The site on this MarR family transcriptional regulator poses a mixed chemical problem. Its helices and an adjoining loop place greasy side chains next to acidic and basic ones, so a binder has to cover hydrophobic surface without stranding the charges beside it. The binder here is a nanobody. All structures and outcomes below are predictions made by computer, and none is an experimental measurement.

Target sequence: MYKKEELTNLIIKFYNELSKCSIETSKELGSYDMQIKQFHYLTLIDKTPNMTSSELSEILNITKPSVTEIINKLTTLGCVYRGQSELDKRVFYIKLTEKGKKIVKLKELAAEKFAEERLDSLTDEEVNSFIKLFIKLFG

Starting nanobody: QVQLQESGGGLVQAGGSLRLSCKASGISVSRVLMTWYRQAPGKERELVALILPSGRIRTVDSVKGRFTISRDNVQNTVYLEMNNLKPEDTAVYYCNAFDVETFLDYWGQGTQVTVSS

Folding the sequences together gives this model.
Amino acid sequence: MYKKEELTNLIIKFYNELSKCSIETSKELGSYDMQIKQFHYLTLIDKTPNMTSSELSEILNITKPSVTEIINKLTTLGCVYRGQSELDKRVFYIKLTEKGKKIVKLKELAAEKFAEERLDSLTDEEVNSFIKLFIKLFG
Amino acid sequence: QVQLQESGGGLVQAGGSLRLSCKASGISVSRVLMTWYRQAPGKERELVALILPSGRIRTVDSVKGRFTISRDNVQNTVYLEMNNLKPEDTAVYYCNAFDVETFLDYWGQGTQVTVSS
């Protein structure tokens, strides 16, 4: 009973520390004020090589003018650019910039920061023990 | 809840063929973006082929004409048909499902493909 309460409090603390890393990473990437929908659009572009405006309109079930406005805003934020098709120069793809690629990896980058900051004070043996327990719980 | 299980990997001679399967449970393969990735030792994971909820497919240039992604909605399974295999195709192949409504993705455990000369 009371071991469960102690563990719950530790999990909350773990969550708070990871959340701090996520906030710091988001500020470093210049994405802190970004809307959640903009993150979703970048993620979809990353997962669909050579995305076109028509495909984005179809997948999201929104109008092509709305897609154009979304892409213009993401371009202004420095997250996407248009690449021209080498096979058909009338075709343009929506591509991520290096900034955009980093933003879509926010979760991974935040977890790396957390591991560097929180686990660095542990011995190699302690880190191995932590990994074993983590695998047992999640793995 | 959502689980993806890859199968069909193995050892094959160069020029041979394999068919990978990714069986899904807890999610419908027809409602998500399904992707095959691969990762060779010491290299970053790379996209191989994908199929959109609409049924449209994409393959990367390095495997175009040799690999084909397909989907069976009844069996809730995605396939990767790999023909004319080359030693450079040796990797662990991973199935990924990306839900375009929740923006969550799920990974399988991977299946080893080894192509010998």
């Amino acid at each position: 009973m009371y071991k469960k309460e102690e563990l719950t409090n530790l999990i909350i603390k773990f969550y708070n520390e990871l959340s701090k890393c996520s906030i710091e990473t988001s500020k470093e990437l210049g994405s802190y004020d970004m809307q959640i929908k903009q993150f979703h659009y970048l993620t979809l572009i990353d997962k669909t090589p050579n995305m076109t405006s028509s495909e984005l309109s179809e997948i999201l079930n929104i109008t092509k003018p709305s897609v154009t406005e979304i892409i213009n805003k993401l371009t202004t934020l420095g997250c996407v650019y248009r690449g021209q098709s080498e096979l058909d120069k009338r075709v343009f793809y929506i591509k991520l910039t290096e900034k955009g690629k980093k933003i879509v990896k926010l979760k991974e980058l935040a977890a790396e920061k957390f591991a560097e900051e929180r686990l660095d004070s542990l011995t190699d043996e302690e880190v191995n023990s932590f990994i074993k327990l983590f695998i047992k719980l999640f793995g | 809840q959502v689980q993806l299980q890859e199968s069909g990997g193995g050892l094959v001679q160069a020029g041979g063929s394999l068919r990978l399967s990714c069986k899904a449970s807890g999610i419908s393969v027809s409602r998500v973006l399904m992707t095959w990735y691969r990762q060779a030792p010491g290299k970053e994971r790379e996209l191989v082929a994908l199929i959109l909820p609409s049924g449209r497919i994409r393959t990367v240039d390095s495997v175009k004409g040799r690999f084909t992604i397909s989907r069976d909605n009844v069996q809730n399974t995605v396939y990767l048909e790999m023909n004319n295999l080359k030693p450079e195709d040796t990797a662990v192949y991973y199935c990924n499902a990306f839900d375009v409504e929740t923006f969550l993705d799920y990974w399988g455990q991977g299946t080893q493909v080894t192509v010998s000369s």

Residues are numbered sequentially along each chain, not by an antibody scheme. At the start, the nanobody's CDR2 loop lies against target Thr48, Pro49, Glu55 and Ile59, while CDR3 meets target His40, Thr43, Leu44, Lys47 and Ile59. Each variant is built on, and compared with, the best design so far, called the working design. Substitutions are always in the nanobody.

## Variant 1: position 58

With R58K in CDR2, computed binding goes up. Arg58 makes a salt bridge with target Glu55 and a hydrogen bond to the backbone of target Pro49. Lysine keeps both, packs against Glu55 and adds a hydrogen bond to the backbone of target Asn50. Its compact charged tip may fit between the loop and the acid better than arginine's broad one. Nearby, binder Ser54 gains a hydrogen bond to target Glu58. This becomes the working design.

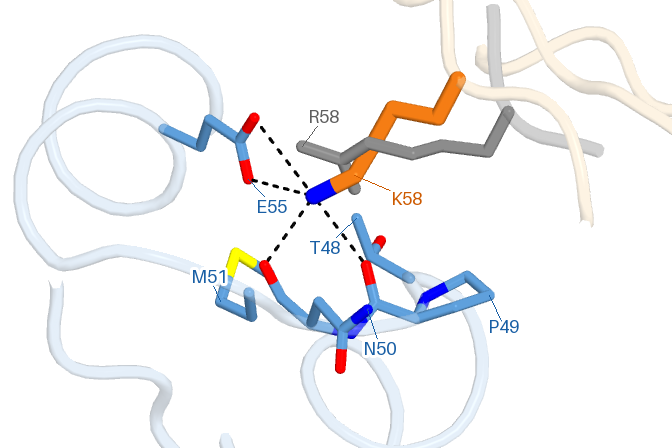
R58K near target Pro49, Asn50 and Glu55, with the old side chain gray, the new one orange and target residues blue. Throughout, dashed lines are the polar contacts of just the one model drawn; the text follows the consensus of the predictions, so the two can differ.

## Variant 2: positions 56, 100, 103 and 105

Combining R56F in CDR2 with V100Q, F103N and D105Q in CDR3 sends computed binding sharply down. No reliable pose emerges, so only the old contacts can guide us. Binder Arg56 pairs with target Glu55 and Glu58, and binder Asp105 with target Lys47, while binder Val100 and Phe103 cover target Leu44. Removing two charges and two hydrophobic groups at once plausibly takes away too much.

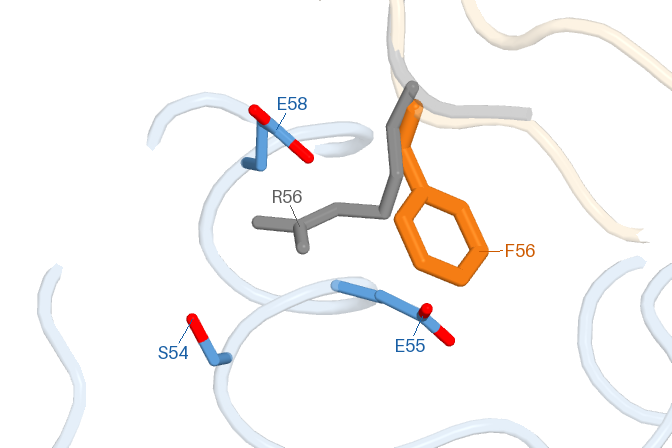
R56F near target Glu55 and Glu58, with the variant laid onto the earlier pose.

## Variant 3: positions 58 and 103

Computed binding goes down with K58Q and F103I. Gln58 still hydrogen-bonds to the backbone of target Asn50, but loses the bond to Pro49 and, being neutral, the salt bridge to Glu55. Ile103 stays on target His40 and trades Leu44 for Thr43. The missing charge is a likely cause, though the smaller side chain at 103 could also contribute.

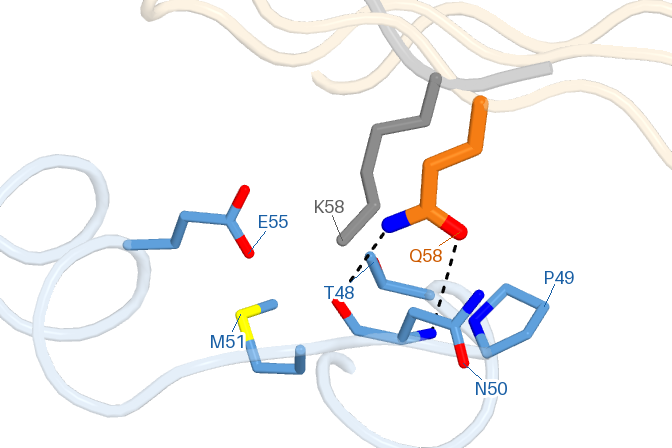
K58Q near target Pro49, Asn50 and Glu55.

## Variant 4: positions 56 and 98

R56K and F98I leave computed binding about level. Lys56 holds target Glu55 but gives up arginine's second salt bridge, to Glu58. In CDR3, Ile98 keeps phenylalanine's packing on target Leu44 and Lys47 while losing Thr43. Preserving a positive charge and a hydrophobic group seems sufficient here. The working design stays as it is.

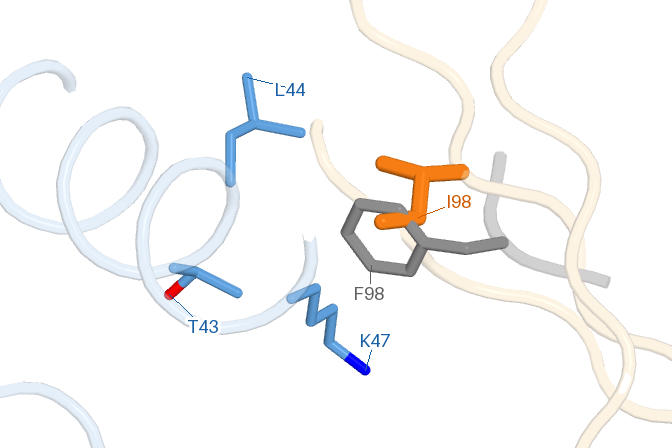
F98I near target Thr43, Leu44 and Lys47.

## Variant 5: positions 56 and 98

Pairing R56K with F98Y produces no appreciable change in computed binding. Tyr98 retains the ring's packing, and its hydroxyl adds a hydrogen bond to target His40. Meanwhile, binder residues 54 and 56 both lose their links to target Glu58. Gains and losses may cancel, and neither substitution is kept.

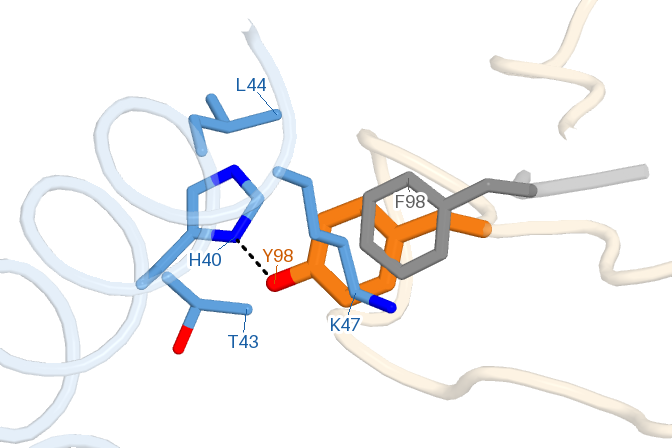
F98Y near target His40, Thr43, Leu44 and Lys47.

## Variant 6: positions 50 and 98

When L50P in CDR2 accompanies F98Y, computed binding goes up. Leu50 only grazes the target, whereas proline packs against target Pro49. Tyr98 both hydrogen-bonds to and packs on target His40.

The wider interface shifts too. Binder Leu33 and Tyr37 engage target Lys47, and binder Glu44 forms a salt bridge with target Lys105, although binder Val100 and Phe103 leave target Leu44. The compact proline may let the nanobody settle differently, but its effect is not isolated. Both substitutions enter the working design.

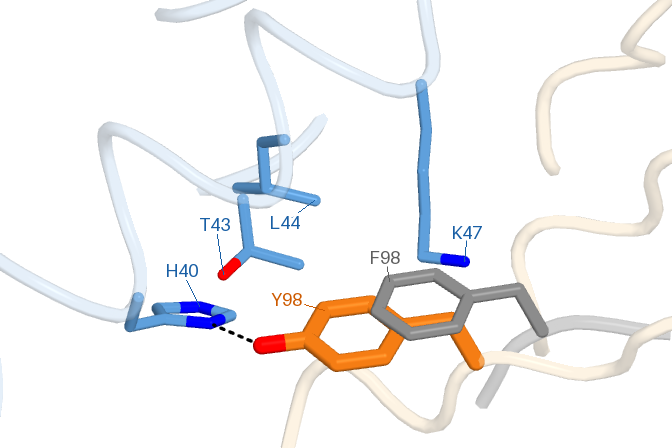
F98Y beside target His40, Thr43, Leu44 and Lys47.

## Variant 7: positions 35, 52, 98 and 100

T35I, L52V, Y98F and V100I together bring computed binding down. Ile35 in CDR1 gains packing on target Lys47, but the shorter Val52 leaves target Glu55 and scarcely reaches Ile59. Phe98 lacks the hydroxyl that bonds to target His40. Ile100 packs on target Leu44 and Ile59, giving up valine's packing and backbone hydrogen bond with His40. The new hydrophobic contacts apparently fail to repay these losses.

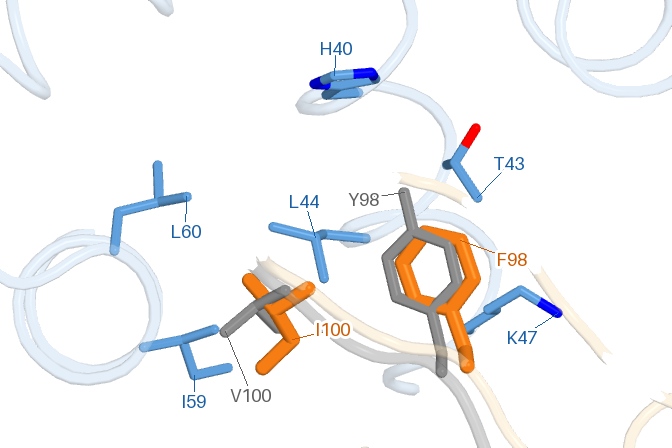
Y98F and V100I near target His40, Leu44, Lys47 and Ile59.

## Variant 8: positions 35 and 105

Computed binding goes down steeply with T35S and D105F. Serine at 35, like threonine, only brushes target Lys47. Phe105, however, cannot replace aspartate's salt bridge to that lysine, and merely skims target Glu108. Binder Ser54, Lys58 and Val100 also lose contacts. Depriving the lysine of its acidic partner is the likelier explanation.

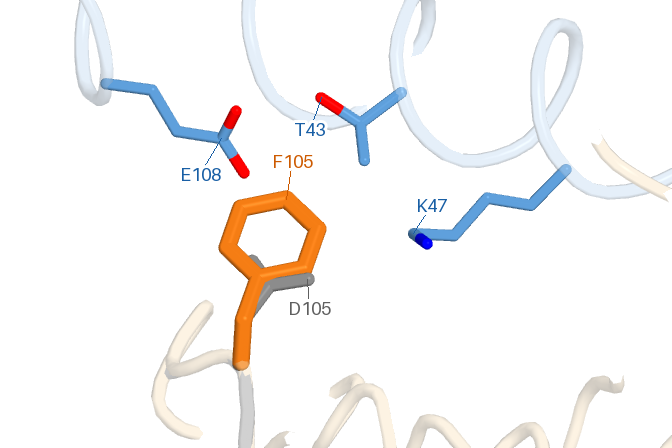
D105F with target Thr43, Lys47 and Glu108, the old binder laid onto the new pose.

## Variant 9: position 105

D105E alone holds computed binding essentially steady. Glutamate is one methylene longer than aspartate and forms the same salt bridge with target Lys47, whose flexible side chain can presumably accommodate either. Charge seems to matter more than length. The working design keeps Asp105.

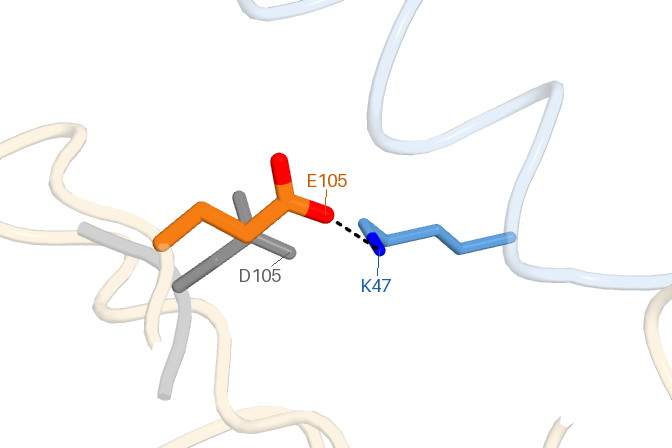
D105E beside target Lys47.

## Variant 10: positions 30, 52, 103 and 105

With S30N, L52F, F103Y and D105E, computed binding goes up. Phe52 keeps leucine's packing on target Glu55 and Ile59 and extends to Thr48, while neighboring binder Pro53 gains contact with Ile59. Tyr103 covers target Ile36 and His40 as phenylalanine does, Glu105 preserves its salt bridge, and position 30 in CDR1 makes no lasting contact either way. Binder Val100 loses its backbone hydrogen bond to target His40.

Fuller packing at 52 is an attractive explanation, but only D105E has been tried alone, with no effect. All four substitutions are carried forward.

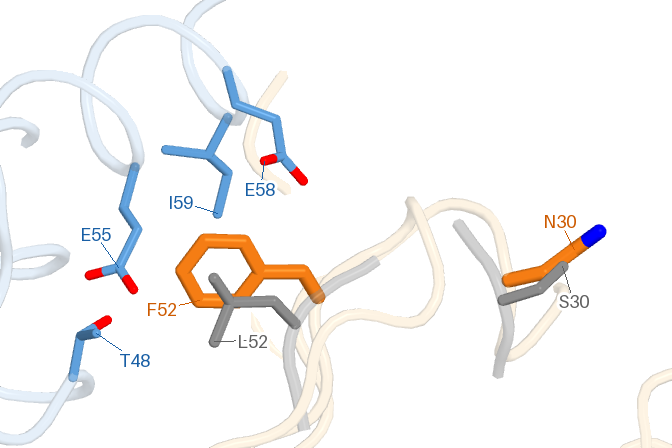
L52F and S30N, with target Thr48, Glu55, Glu58 and Ile59.

## Variant 11: position 57

After I57T in CDR2, computed binding is much the same. Neither residue makes sustained contact with the target, which probably explains why added polarity matters little. Binder Lys58 loses its packing on target Thr48 at no evident cost. The substitution is set aside.

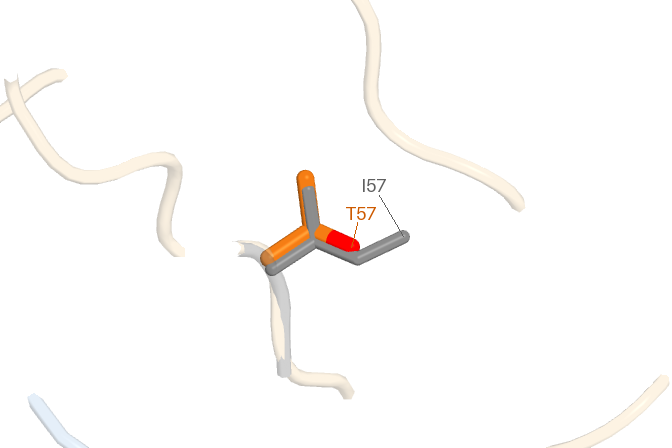
I57T, with no target residue close enough to draw.

## Variant 12: positions 33 and 50

L33F in CDR1 and P50E drive computed binding far down, and no dependable complex is predicted. In the working design, Leu33 packs on target Lys47 and Ile59, and Pro50 rests on target Pro49. A bulky ring might crowd the first spot, and glutamate might bury an unpaired charge at the second. Either could be responsible.

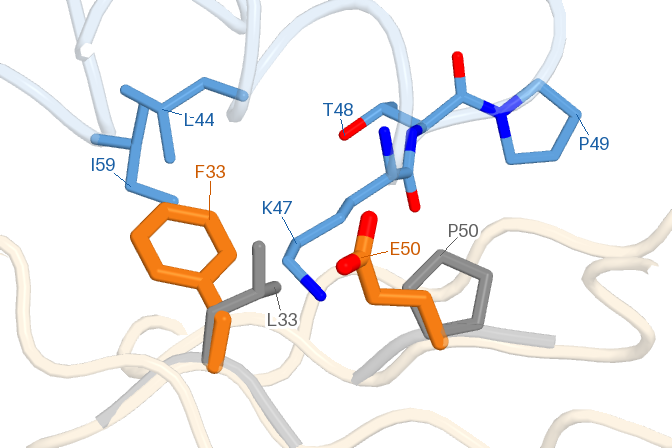
L33F and P50E near target Lys47, Pro49 and Ile59, with the variant laid onto the earlier pose.

## Variant 13: position 101

E101R in CDR3 barely moves computed binding. Although the charge is reversed, neither side chain engages the target steadily, so there seems to be no pairing to disturb. Glu101 stays in the working design.

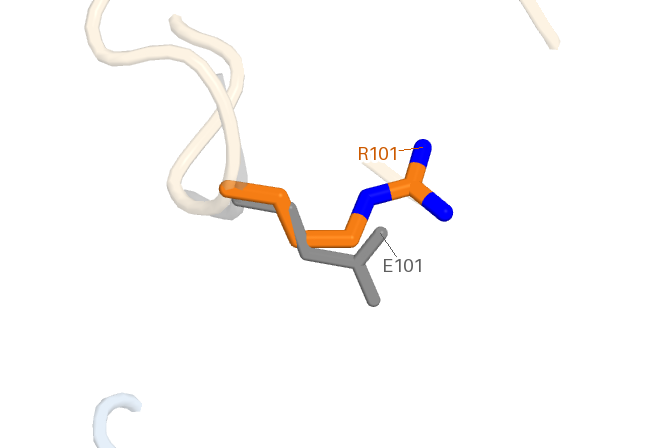
E101R, with no target residue within drawing range.

## Variant 14: positions 50, 56, 103 and 105

Under P50L, R56K, Y103F and E105D, computed binding goes down a long way. Leu50 packs on target Thr48 instead of Pro49, and Lys56 pairs with target Glu55 instead of Glu58. Phe103 and Asp105 keep their predecessors' contacts. Elsewhere, binder Leu33 and Leu47 come off target Lys47, and binder Glu44 loses target Lys105.

Two of those contacts first appear alongside Pro50, and the other three substitutions exchange residues already tolerated. That casts suspicion on removing the proline, without proving it.

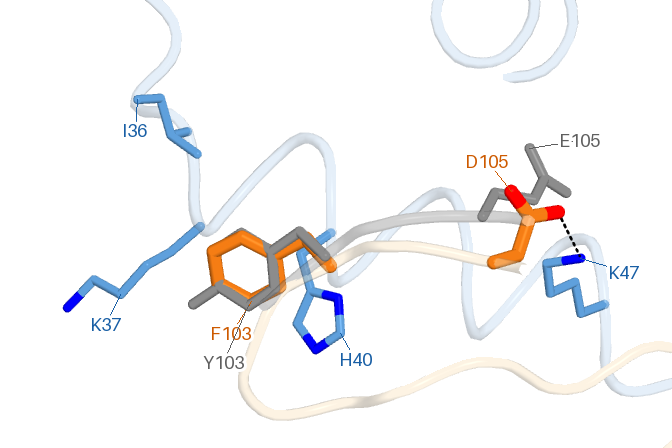
Y103F and E105D near target Ile36, His40 and Lys47.

## Variant 15: positions 33, 52, 54 and 98

A large drop in computed binding follows L33V, F52S, S54W and Y98W. The pose is too uncertain to read. Smaller residues at 33 and 52 would probably uncover target Ile59. Tryptophans at 54 and 98 add bulk and remove the hydroxyls that bond to target Glu58 and His40, respectively. These effects cannot be separated.

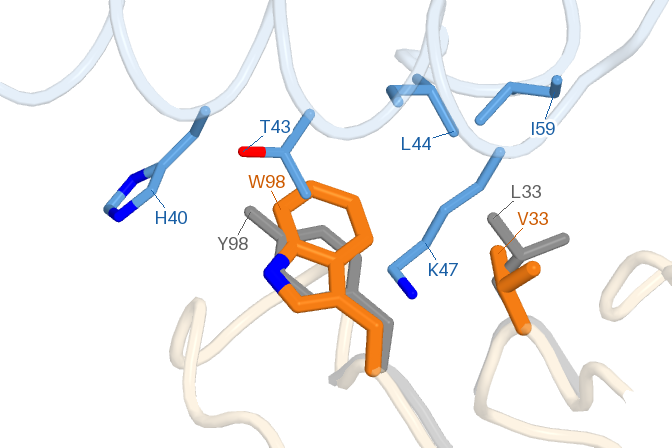
Y98W and L33V near target His40, Leu44, Lys47 and Ile59.

## Variant 16: positions 28 and 101

S28T in CDR1, together with E101R, leaves computed binding roughly unchanged. Neither position holds a contact with the target before or after, consistent with the earlier indifference at 101. Neither substitution is adopted.

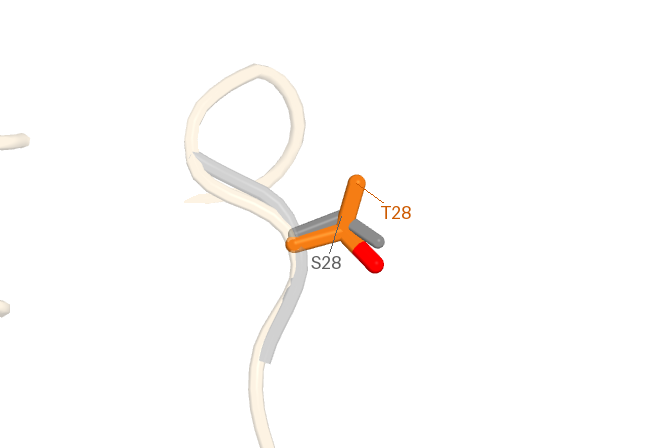
S28T, with no target residue near enough to show.

## What this target wants

The best design is variant 10, carrying S30N, L50P, L52F, R58K, F98Y, F103Y and D105E. Its computed binding is far above the starting nanobody's, though its modelled interface is only moderately certain.

Final nanobody: QVQLQESGGGLVQAGGSLRLSCKASGISVNRVLMTWYRQAPGKERELVAPIFPSGRIKTVDSVKGRFTISRDNVQNTVYLEMNNLKPEDTAVYYCNAYDVETYLEYWGQGTQVTVSS

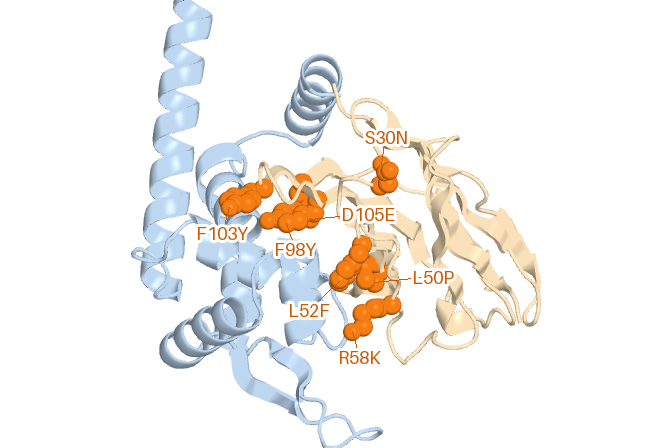
The whole final complex, with the target pale blue, the binder pale orange and side chains that differ from the start as orange spheres.

The predictions favor matched charges around a well-packed center. Lysine at binder position 58 serves both target Glu55 and the loop backbone, and is the only substitution shown to help on its own. Position 56 suits a positive residue facing target Glu55 and Glu58. Position 105 takes either aspartate or glutamate opposite target Lys47, which also receives hydrogen bonds from binder Tyr37 and Asn96.

For packing, the favored combination has binder Pro50 against target Pro49, and binder Leu33, Phe52 and Val100 around target Ile59. Binder Tyr98 covers target Thr43, Leu44 and Lys47 while hydrogen-bonding to His40, and an aromatic ring at binder 103 lies over target Ile36 and His40. These preferences rest on substitutions made in groups.

The predictions argue against neutralizing binder positions 56, 58 or 105, shrinking 52, replacing Pro50 or resizing Leu33, again on grouped evidence. The substitutions tried at 28, 57 and 101, which make no steady contact, offer little in either direction.